# Designing a minibinder for a Pseudomonas LmbE family protein

The target is an LmbE family protein from Pseudomonas, possibly a single domain of it.

Target sequence: MFLDERPILVLAPHTDDGELGCGATISKLTSLGHQVHYVAFCSCDESLPKEFEPGSLRRELLDATEVLGIPADNVTVHNFTVRKLSYSRQDVLEELVRLNRNLNPQLVFCPTVDDLHQDHAVIAQEALRAFKTKTVLGYEIPWNNIEFHANYLVTVTERDLETKIAALRMYTSQKHRPYFSERFLRAHAHSRGVTIGAEYAEAFTLYRAVY

Starting binder, 70 residues: GDDDDDALQVYIIFTSPRLKSRFRLVITIDAKGDASVEVRADDDDDDDEALAALRRLAEAILENFERRNS

Predicted structure:
């Protein structure tokens, strides 16, 4: 990972995707002093249990990203419609081109292109188009991935993983989902770590490396 | 202290198409920001051409990192 002073960009089709896919890596990067920006494309009010008010996921995202060390000023939440990003593909591309121009990021995280969720696929595909001269890593969302090419692994510490878990706990409206459990999050990170002789790791697909 | 915070380690996995052998490039950045890159073969069967190419890549990576941090 060949990092300088330029920003790092995390693309999340929905709220929580970036934390689920690369939360421990984000924590490590911010703890090392890197400037991370987080962009969520859908605010996802449709995913809220009925007892939660509209906007709860946006507030939970801001709490989670703060735990990861991302200032609120570096978080953007757009209002694209969940499951309909494919109908807005050109608008998504134009926003990503704008982000590339305005942030000039050194590193971009997006979902793997092989993600079965249609919104994830749109973000991944358009990110590869928009960030042609940048390092691009695809994160996994295991319950959306039949195939995932884990060819880029970042070792993460117990502290990094605890920070990811703490960030995901801010999503009180989503605590019913099994993949928010500490047991799952630790097991997944451990299973990736074992493949490289580490206790914990987060895995990515490397689409482009610029050095 | 938090000793686990002292290093960033990244493993990049390559597969040799000729021998189906796996190689890894291990990048470490310590708490001071000093970088090292190591090439490891995962299997007993070595592809000398792939290994040499990865070592050239590792040298280029370190030269570029040092240039950006000079």
């Amino acid at each position: 990972m060949f990092l300088d002073e330029r920003p790092i960009l995390v693309l999340a089709p929905h709220t929580d995707d970036g934390e689920l896919g690369c939360g421990a890596t984000i924590s490590k990067l911010t703890s090392l002093g890197h400037q991370v920006h987080y962009v969520a494309f859908c605010s996802c009010d449709e995913s809220l249990p009925k007892e939660f008010e509209p906007g709860s996921l946006r507030r939970e995202l801001l709490d989670a990203t703060e735990v990861l060390g991302i200032p609120a000023d570096n978080v953007t939440v757009h209002n694209f419609t969940v499951r309909k990003l494919s109908y807005s593909r050109q608008d998504v591309l134009e926003e990503l081109v704008r982000l590339n121009r305005n942030l000039n990021p050194q590193l971009v995280f997006c979902p793997t292109v092989d993600d079965l969720h249609q919104d994830h696929a749109v973000i991944a595909q358009e990110a590869l188009r928009a960030f042609k001269t940048k390092t691009v890593l695809g994160y996994e969302i295991p319950w959306n991935n039949i195939e995932f090419h884990a060819n880029y692994l970042v070792t993460v510490t117990e502290r990094d993983l605890e920070t990811k878990i703490a960030a995901l706990r801010m999503y009180t409206s989503q605590k019913h989902r099994p993949y928010f459990s500490e047991r799952f999050l630790r097991a997944h990170a451990h299973s990736r770590g074992v493949t490289i002789g580490a206790e914990y790791a987060e895995a990515f697909t490397l689409y482009r490396a610029v050095y | 202290g938090d000793d686990d915070d002292d290093a960033l380690q990244v493993y990049i996995i390559f597969t040799s198409p000729r021998l189906k052998s796996r190689f890894r490039l291990v990048i470490t950045i310590d708490a001071k920001g000093d970088a090292s890159v190591e090439v490891r073969a995962d299997d007993d069967d070595d592809d000398d051409e792939a290994l040499a190419a990865l070592r050239r890549l590792a040298e280029a990576i370190l030269e570029n990192f040092e240039r950006r941090n000079s």

The target's site includes a strand spanning N151 to T155, helix residues such as K28, R159 and I196, and terminal loops bearing F2 and Y211. All structures and binding outcomes here are computational estimates, and none has been measured. Each design mutates the binder and is compared with the running best, initially the starting sequence.

## 1. Y11→I/I13→H

In the binder's first strand, Y11 and I13 pair backbones with the target's L153 and N151, and Y11 touches its T155 and I196. What does Y11→I/I13→H do?

Predicted binding is far weaker, and no reliable pose emerges. Backbone pairing may need support from side chains, which a lost ring or a more polar histidine could undermine.

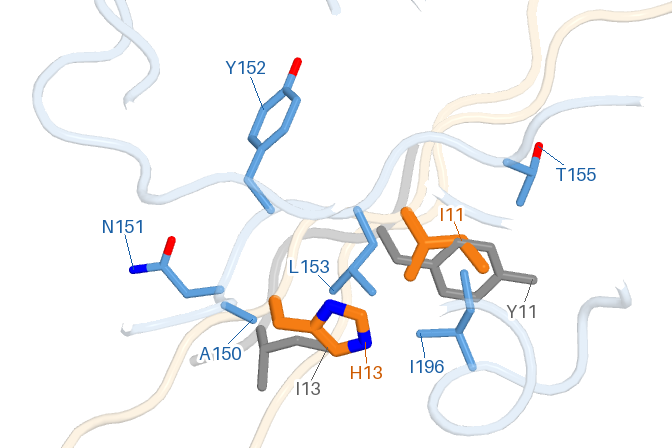
I13→H and Y11→I are overlaid on the earlier pose near the target's N151, L153 and I196, with old side chains gray, new ones orange and target residues blue. Here and below, any dashes link polar atoms that lie close in one sampled model; the discussion ignores those that don't recur across predictions.

## 2. D5→T/V10→A/I13→Y

The binder's helical D5 touches the target's R159, while V10 and I13 meet its Y152 and N151. How does D5→T/V10→A/I13→Y fare?

The modelled interface deteriorates sharply, leaving placement uncertain. Lost charge, reduced packing and added bulk are all possible causes.

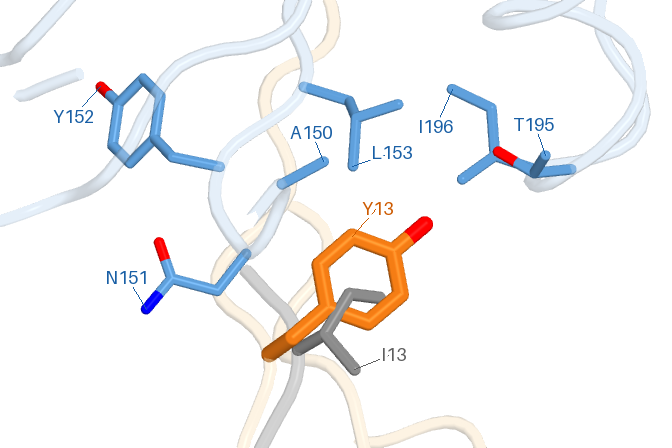
I13→Y is overlaid on the earlier pose near the target's N151 and L153.

## 3. L8→R/Y11→M

The binder's L8 starts the first strand against the target's M1 and K28, and Y11 reaches its I196. What follows from L8→R/Y11→M?

The pair is predicted to be very damaging, with no dependable pose. Arginine might repel the target's K28, and methionine lacks tyrosine's flat packing face.

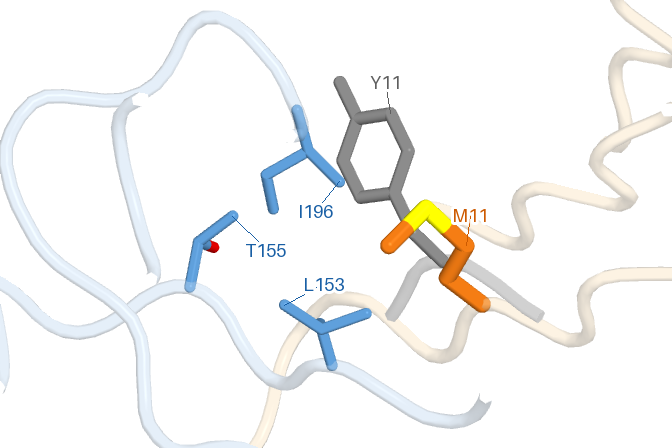
Y11→M is overlaid on the earlier pose near the target's L153, T155 and I196.

## 4. I12→L/I27→Y

The binder's I12 rests on the target's Y152, and I27, in the second strand, on its F2. What is expected of I12→L/I27→Y?

Predicted binding falls steeply, and the binder cannot be placed reliably. Both mutations remove β-branching, which suits strands, and tyrosine may crowd the target's F2.

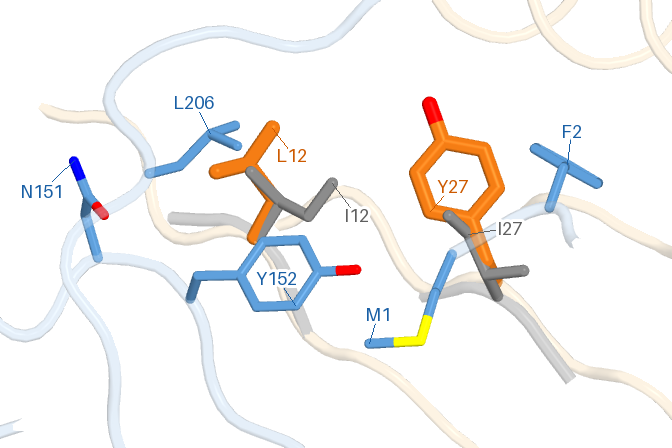
I12→L and I27→Y are shown near the target's F2 and Y152.

## 5. D4→T/I13→H/R68→Y

The binder's D4 and I13 touch the target's T157 and N151. Its R68, in the second helix, hydrogen-bonds to the target's F2 backbone near the like-charged R6. How does D4→T/I13→H/R68→Y compare?

It is computed to be highly unfavorable, without a trustworthy pose. Any relief of repulsion seems outweighed, and the recurrence of I13→H makes that mutation a suspect.

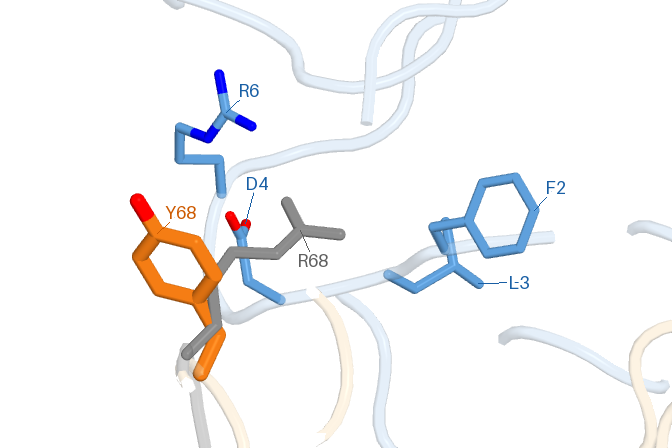
R68→Y is overlaid on the earlier pose near the target's F2 and R6.

## 6. L8→W/I12→V/I13→Q

Along the binder's first strand, L8 meets the target's M1 and K28, I12 its Y152, and I13 its N151. What happens with L8→W/I12→V/I13→Q?

Predicted binding is much weaker, and the pose is unresolved. Position 13 may dislike polar groups, though the other size changes could also be responsible.

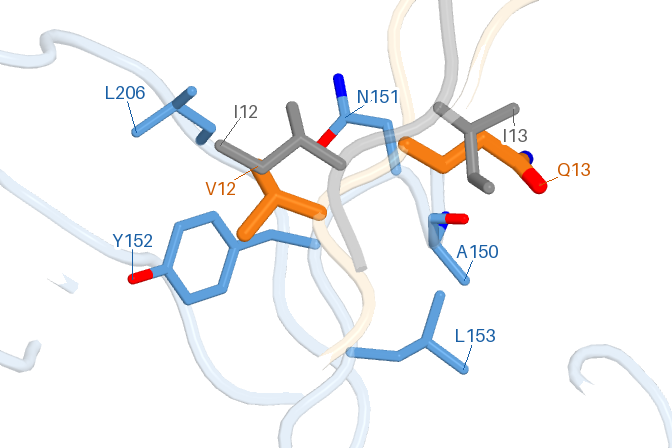
I13→Q and I12→V are overlaid on the earlier pose near the target's N151 and Y152.

## 7. V10→I/A35→M

The binder's V10 lies against the target's Y152, while A35, in the third strand, makes no lasting contact. What does V10→I/A35→M bring?

The modelled interface improves, making this the running best. I10 still meets the target's Y152, and M35 has no stable contact. The binder's A60 gains the target's Y211, while L8 leaves the target's M1 and R68 moves away from its R6. Isoleucine may fill more space while staying β-branched, but neither mutation is tested alone.

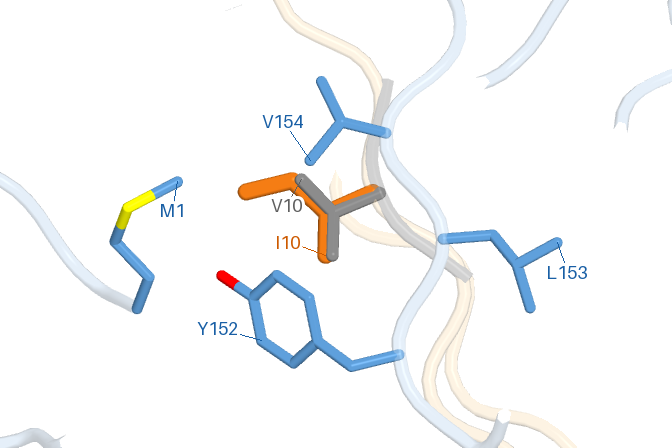
V10→I is shown beside the target's Y152.

## 8. I61→V/F65→L

In the binder's second helix, I61 contacts the target's Y211 and F65 grazes its L3. Where does I61→V/F65→L lead?

The modelled interface deteriorates greatly. V61 keeps the target's Y211 and L65 reaches its F2, but the binder's L57 and A60 lose Y211, and N64 loses its hydrogen bond there. Smaller side chains may let the helix shift.

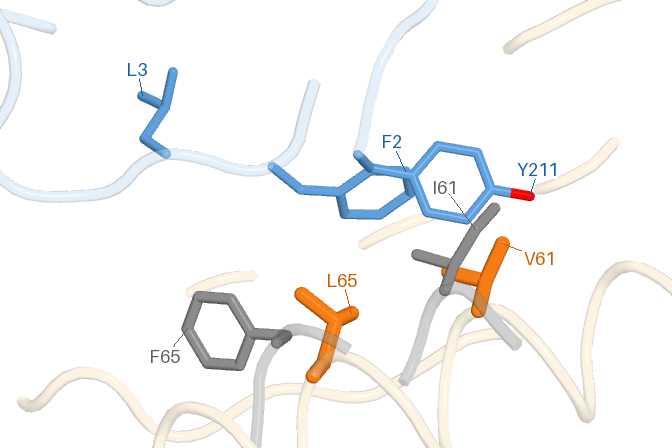
F65→L and I61→V are shown near the target's F2, L3 and Y211.

## 9. D3→V/Q9→R

The binder's D3 has no lasting contact, whereas Q9 lies against the target's T155 and bonds to it through the backbone. What is the effect of D3→V/Q9→R?

The pair is predicted to be tolerated, ranking about level, and is not carried forward. V3 stays uninvolved and R9 keeps the same contacts, probably because backbone bonds accommodate either long side chain.

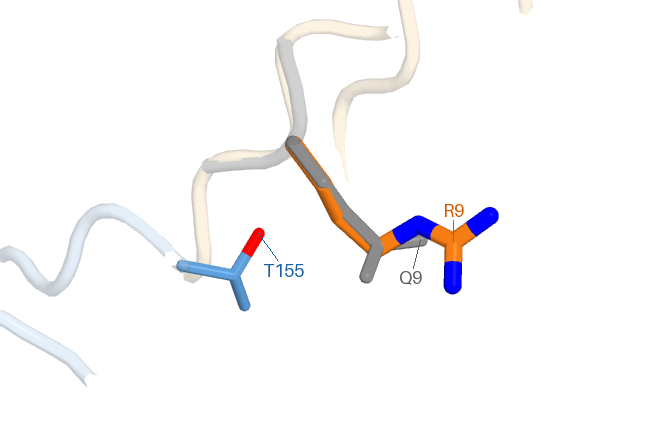
Q9→R is shown beside the target's T155.

## 10. A7→V/L8→F/I10→T

The binder's loop residue A7 bonds through its backbone to the target's K28, which L8 also touches, and I10 meets the target's Y152. How does A7→V/L8→F/I10→T perform?

It is predicted to diminish binding severely, and no credible pose remains. Threonine, like alanine earlier, may offer the target's Y152 too little hydrophobic surface, though the other mutations could contribute.

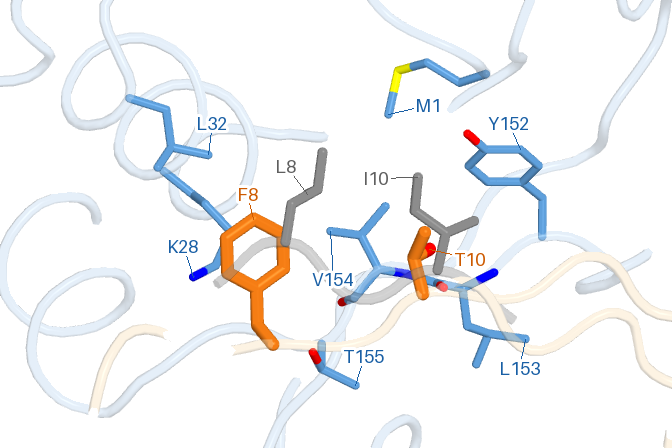
L8→F and I10→T are overlaid on the earlier pose near the target's K28 and Y152.

## 11. D2→P/A7→E/R24→W

The binder's D2 skims the target's R159, A7 bonds to its K28, and second-strand R24 now only brushes its T195 and I196. What comes of D2→P/A7→E/R24→W?

Predicted binding is stronger, and this becomes the running best. E7 keeps the backbone bond, while P2 and W24 make no lasting contact. The binder's D4 and D5 gain backbone bonds to the target's K28 and R159, respectively; I13 reaches its L153, and L8 leaves its K28. The binder's N-terminus may settle better, though the credit cannot be divided.

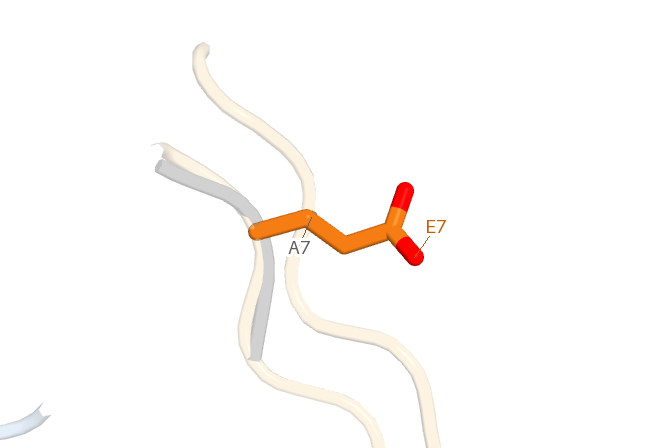
A7→E is shown with no target residue near enough to draw.

## 12. G1→H/E7→W

The binder's G1 has no steady partner, and E7's backbone bonds to the target's K28. What does G1→H/E7→W change?

The pair is computed to be unfavorable. W7 keeps the bond and H1 stays uninvolved. The binder's L8 regains the target's K28, but its D4 and D5 lose their backbone bonds to that lysine, suggesting a displaced first helix.

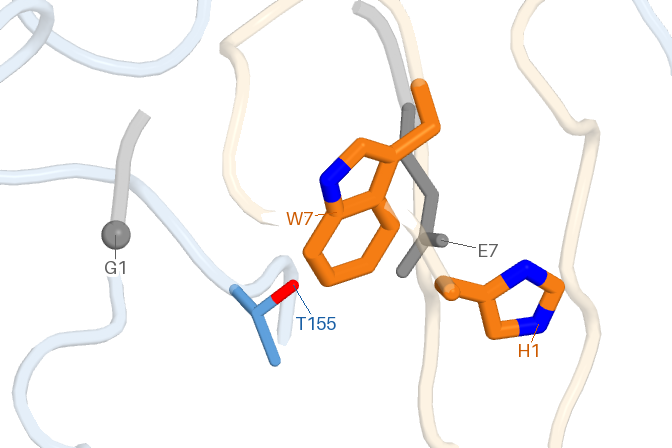
E7→W and G1→H are shown with the target's T155.

## 13. D6→E/F65→L

The binder's first-helix D6 lightly contacts the target's L32 and R159, and F65 now rests on its F2. How does D6→E/F65→L turn out?

Predicted binding is far weaker. E6 grazes only the target's L32, and L65 retains its F2. The binder's L57 loses the target's Y211, as in design 8, hinting that the F65 ring helps position the helix.

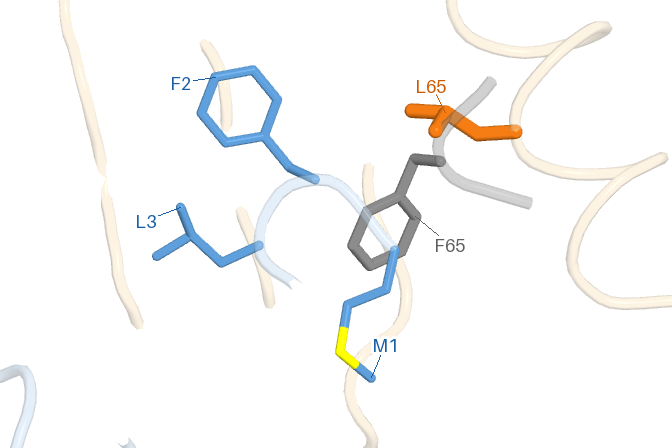
F65→L is shown near the target's M1, F2 and L3.

## 14. D5→Q/D6→E

The binder's D5 forms a salt bridge with the target's R159 and hydrogen bonds with its K28, T157 and R159; D6 skims its L32 and R159. What results from D5→Q/D6→E?

The modelled interface deteriorates. Q5 and E6 make only glancing contacts, and the binder's D4 loses its bond to the target's K28, although R68 gains one to the target's F2. Neutral glutamine cannot form the salt bridge, a likely cost.

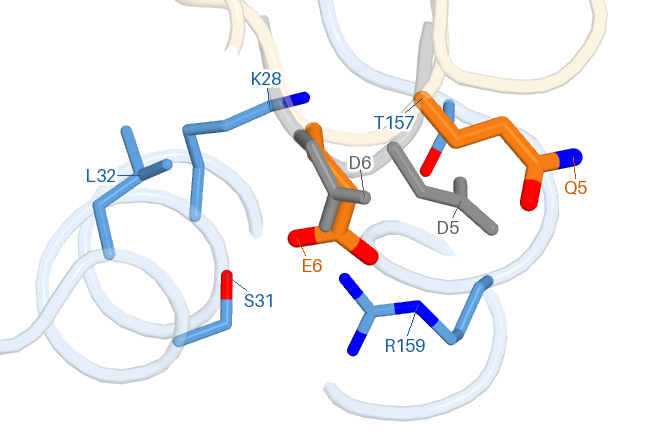
D5→Q and D6→E are shown near the target's K28, L32, T157 and R159.

## 15. L57→I/I61→G

The binder's L57 and I61 both meet the target's Y211, and I61 also touches its F2. What is the outlook for L57→I/I61→G?

The combination is predicted to be severely damaging, with no reliable placement. Glycine removes a hydrophobic side chain and probably destabilizes the helix.

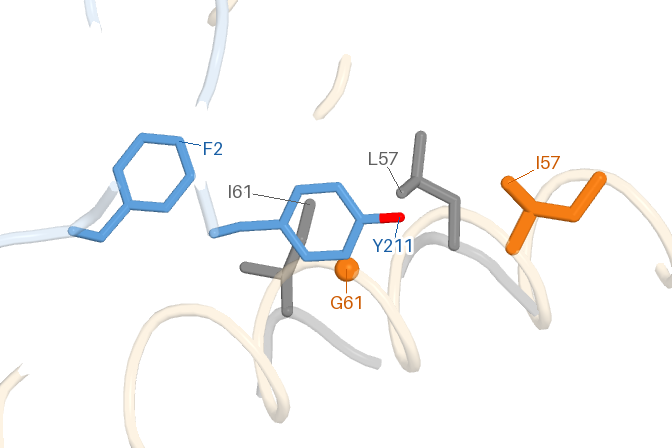
I61→G and L57→I are overlaid on the earlier pose near the target's F2 and Y211.

## 16. D4→K/I13→L

The binder's D4 backbone bonds to the target's K28, while I13 pairs with its N151 and touches its L153. What does D4→K/I13→L do?

It is predicted to boost binding and becomes the running best. Both residues keep their backbone bonds. L13 gives up the target's L153, while the binder's W24 now meets both L153 and the target's I196. Leucine may preserve hydrophobic character while making room for tryptophan, though K4 could also contribute.

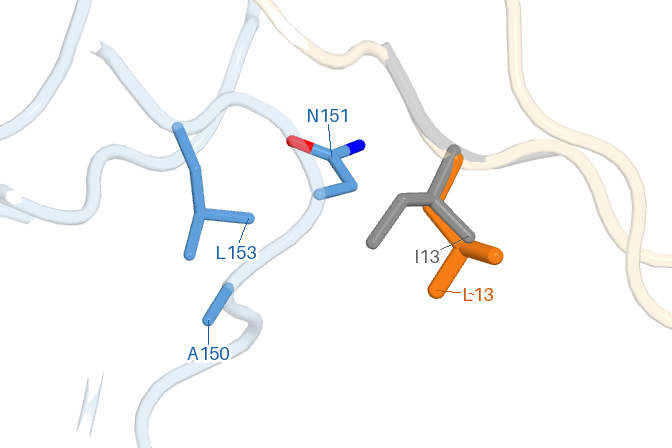
I13→L is shown near the target's N151 and L153.

## 17. D5→K/I29→V/F65→I

The binder's D5 bridges to the target's R159, second-strand I29 has no steady contact, and F65 grazes the target's L3. How does D5→K/I29→V/F65→I compare?

Predicted binding drops sharply. V29 and I65 reach the target's F2, but K5 loses the salt bridge and hydrogen bonds, and the binder's L57 again leaves the target's Y211. Charge reversal and the missing ring probably outweigh the new contacts.

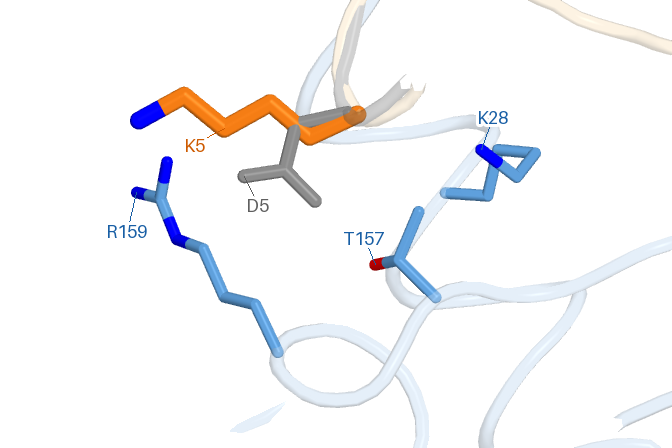
D5→K is shown near the target's K28, T157 and R159.

## 18. I61→A/R68→M/N69→G

The binder's I61 touches the target's F2 and Y211. R68 bridges to the target's D4 and bonds to its Y211 backbone, while N69 skims its L3 and D4. What follows from I61→A/R68→M/N69→G?

The set is computed to be strongly unfavorable. None of the new residues holds a contact, and the binder's L57 and N64 lose the target's Y211, although F65 gains it. The helix probably loses both hydrophobic and polar anchoring.

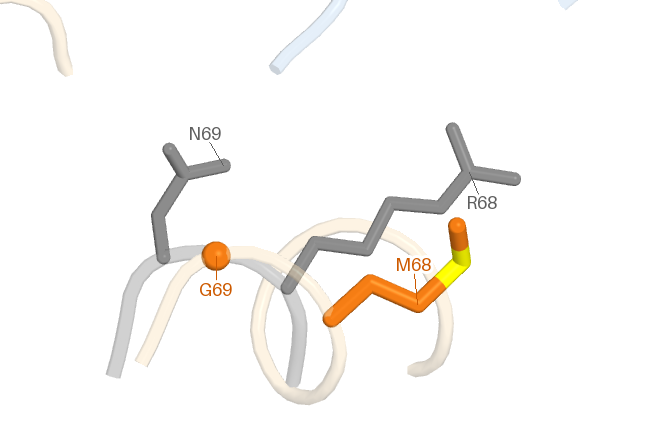
R68→M and N69→G are shown with the old binder overlaid on the new pose and no target residue near enough to draw.

## The final design

Design 16 is the overall best, combining D2→P/D4→K/A7→E/V10→I/I13→L/R24→W/A35→M. Its interface is modelled confidently, and its predicted binding is far stronger than the starting binder's.

Final sequence: GPDKDDELQIYILFTSPRLKSRFWLVITIDAKGDMSVEVRADDDDDDDEALAALRRLAEAILENFERRNS

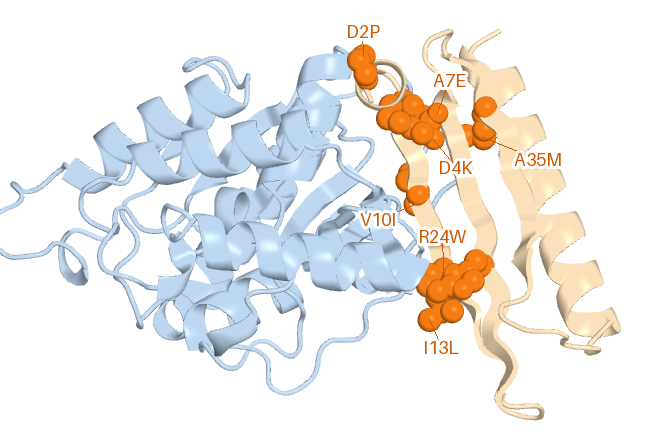
The final complex shows the target in pale blue, the binder in pale orange and side chains that differ from the start as orange spheres.

## What this target wants

The predictions favor a binder strand that pairs through positions 9, 11 and 13 with the target's T155, L153 and N151. Position 9 accepts glutamine or arginine. Isoleucines at 10 and 12 cover the target's Y152, an aliphatic residue suits 13, and aromatic Y11 and W24 reach the target's I196.

On one flank, the models favor the binder's acidic D5 facing the target's R159, with backbone bonds to its K28. On the other, they favor hydrophobic L57 and I61 against the target's Y211, and I27, M35 and I61 against its F2, apparently supported by the binder's F65 ring and charged R68.

Because mutations came in groups, individual preferences remain inferences. The predictions argue against polar residues at binder positions 10 or 13, replacing L8 or Y11, removing D5's negative charge, and shrinking I61 or F65.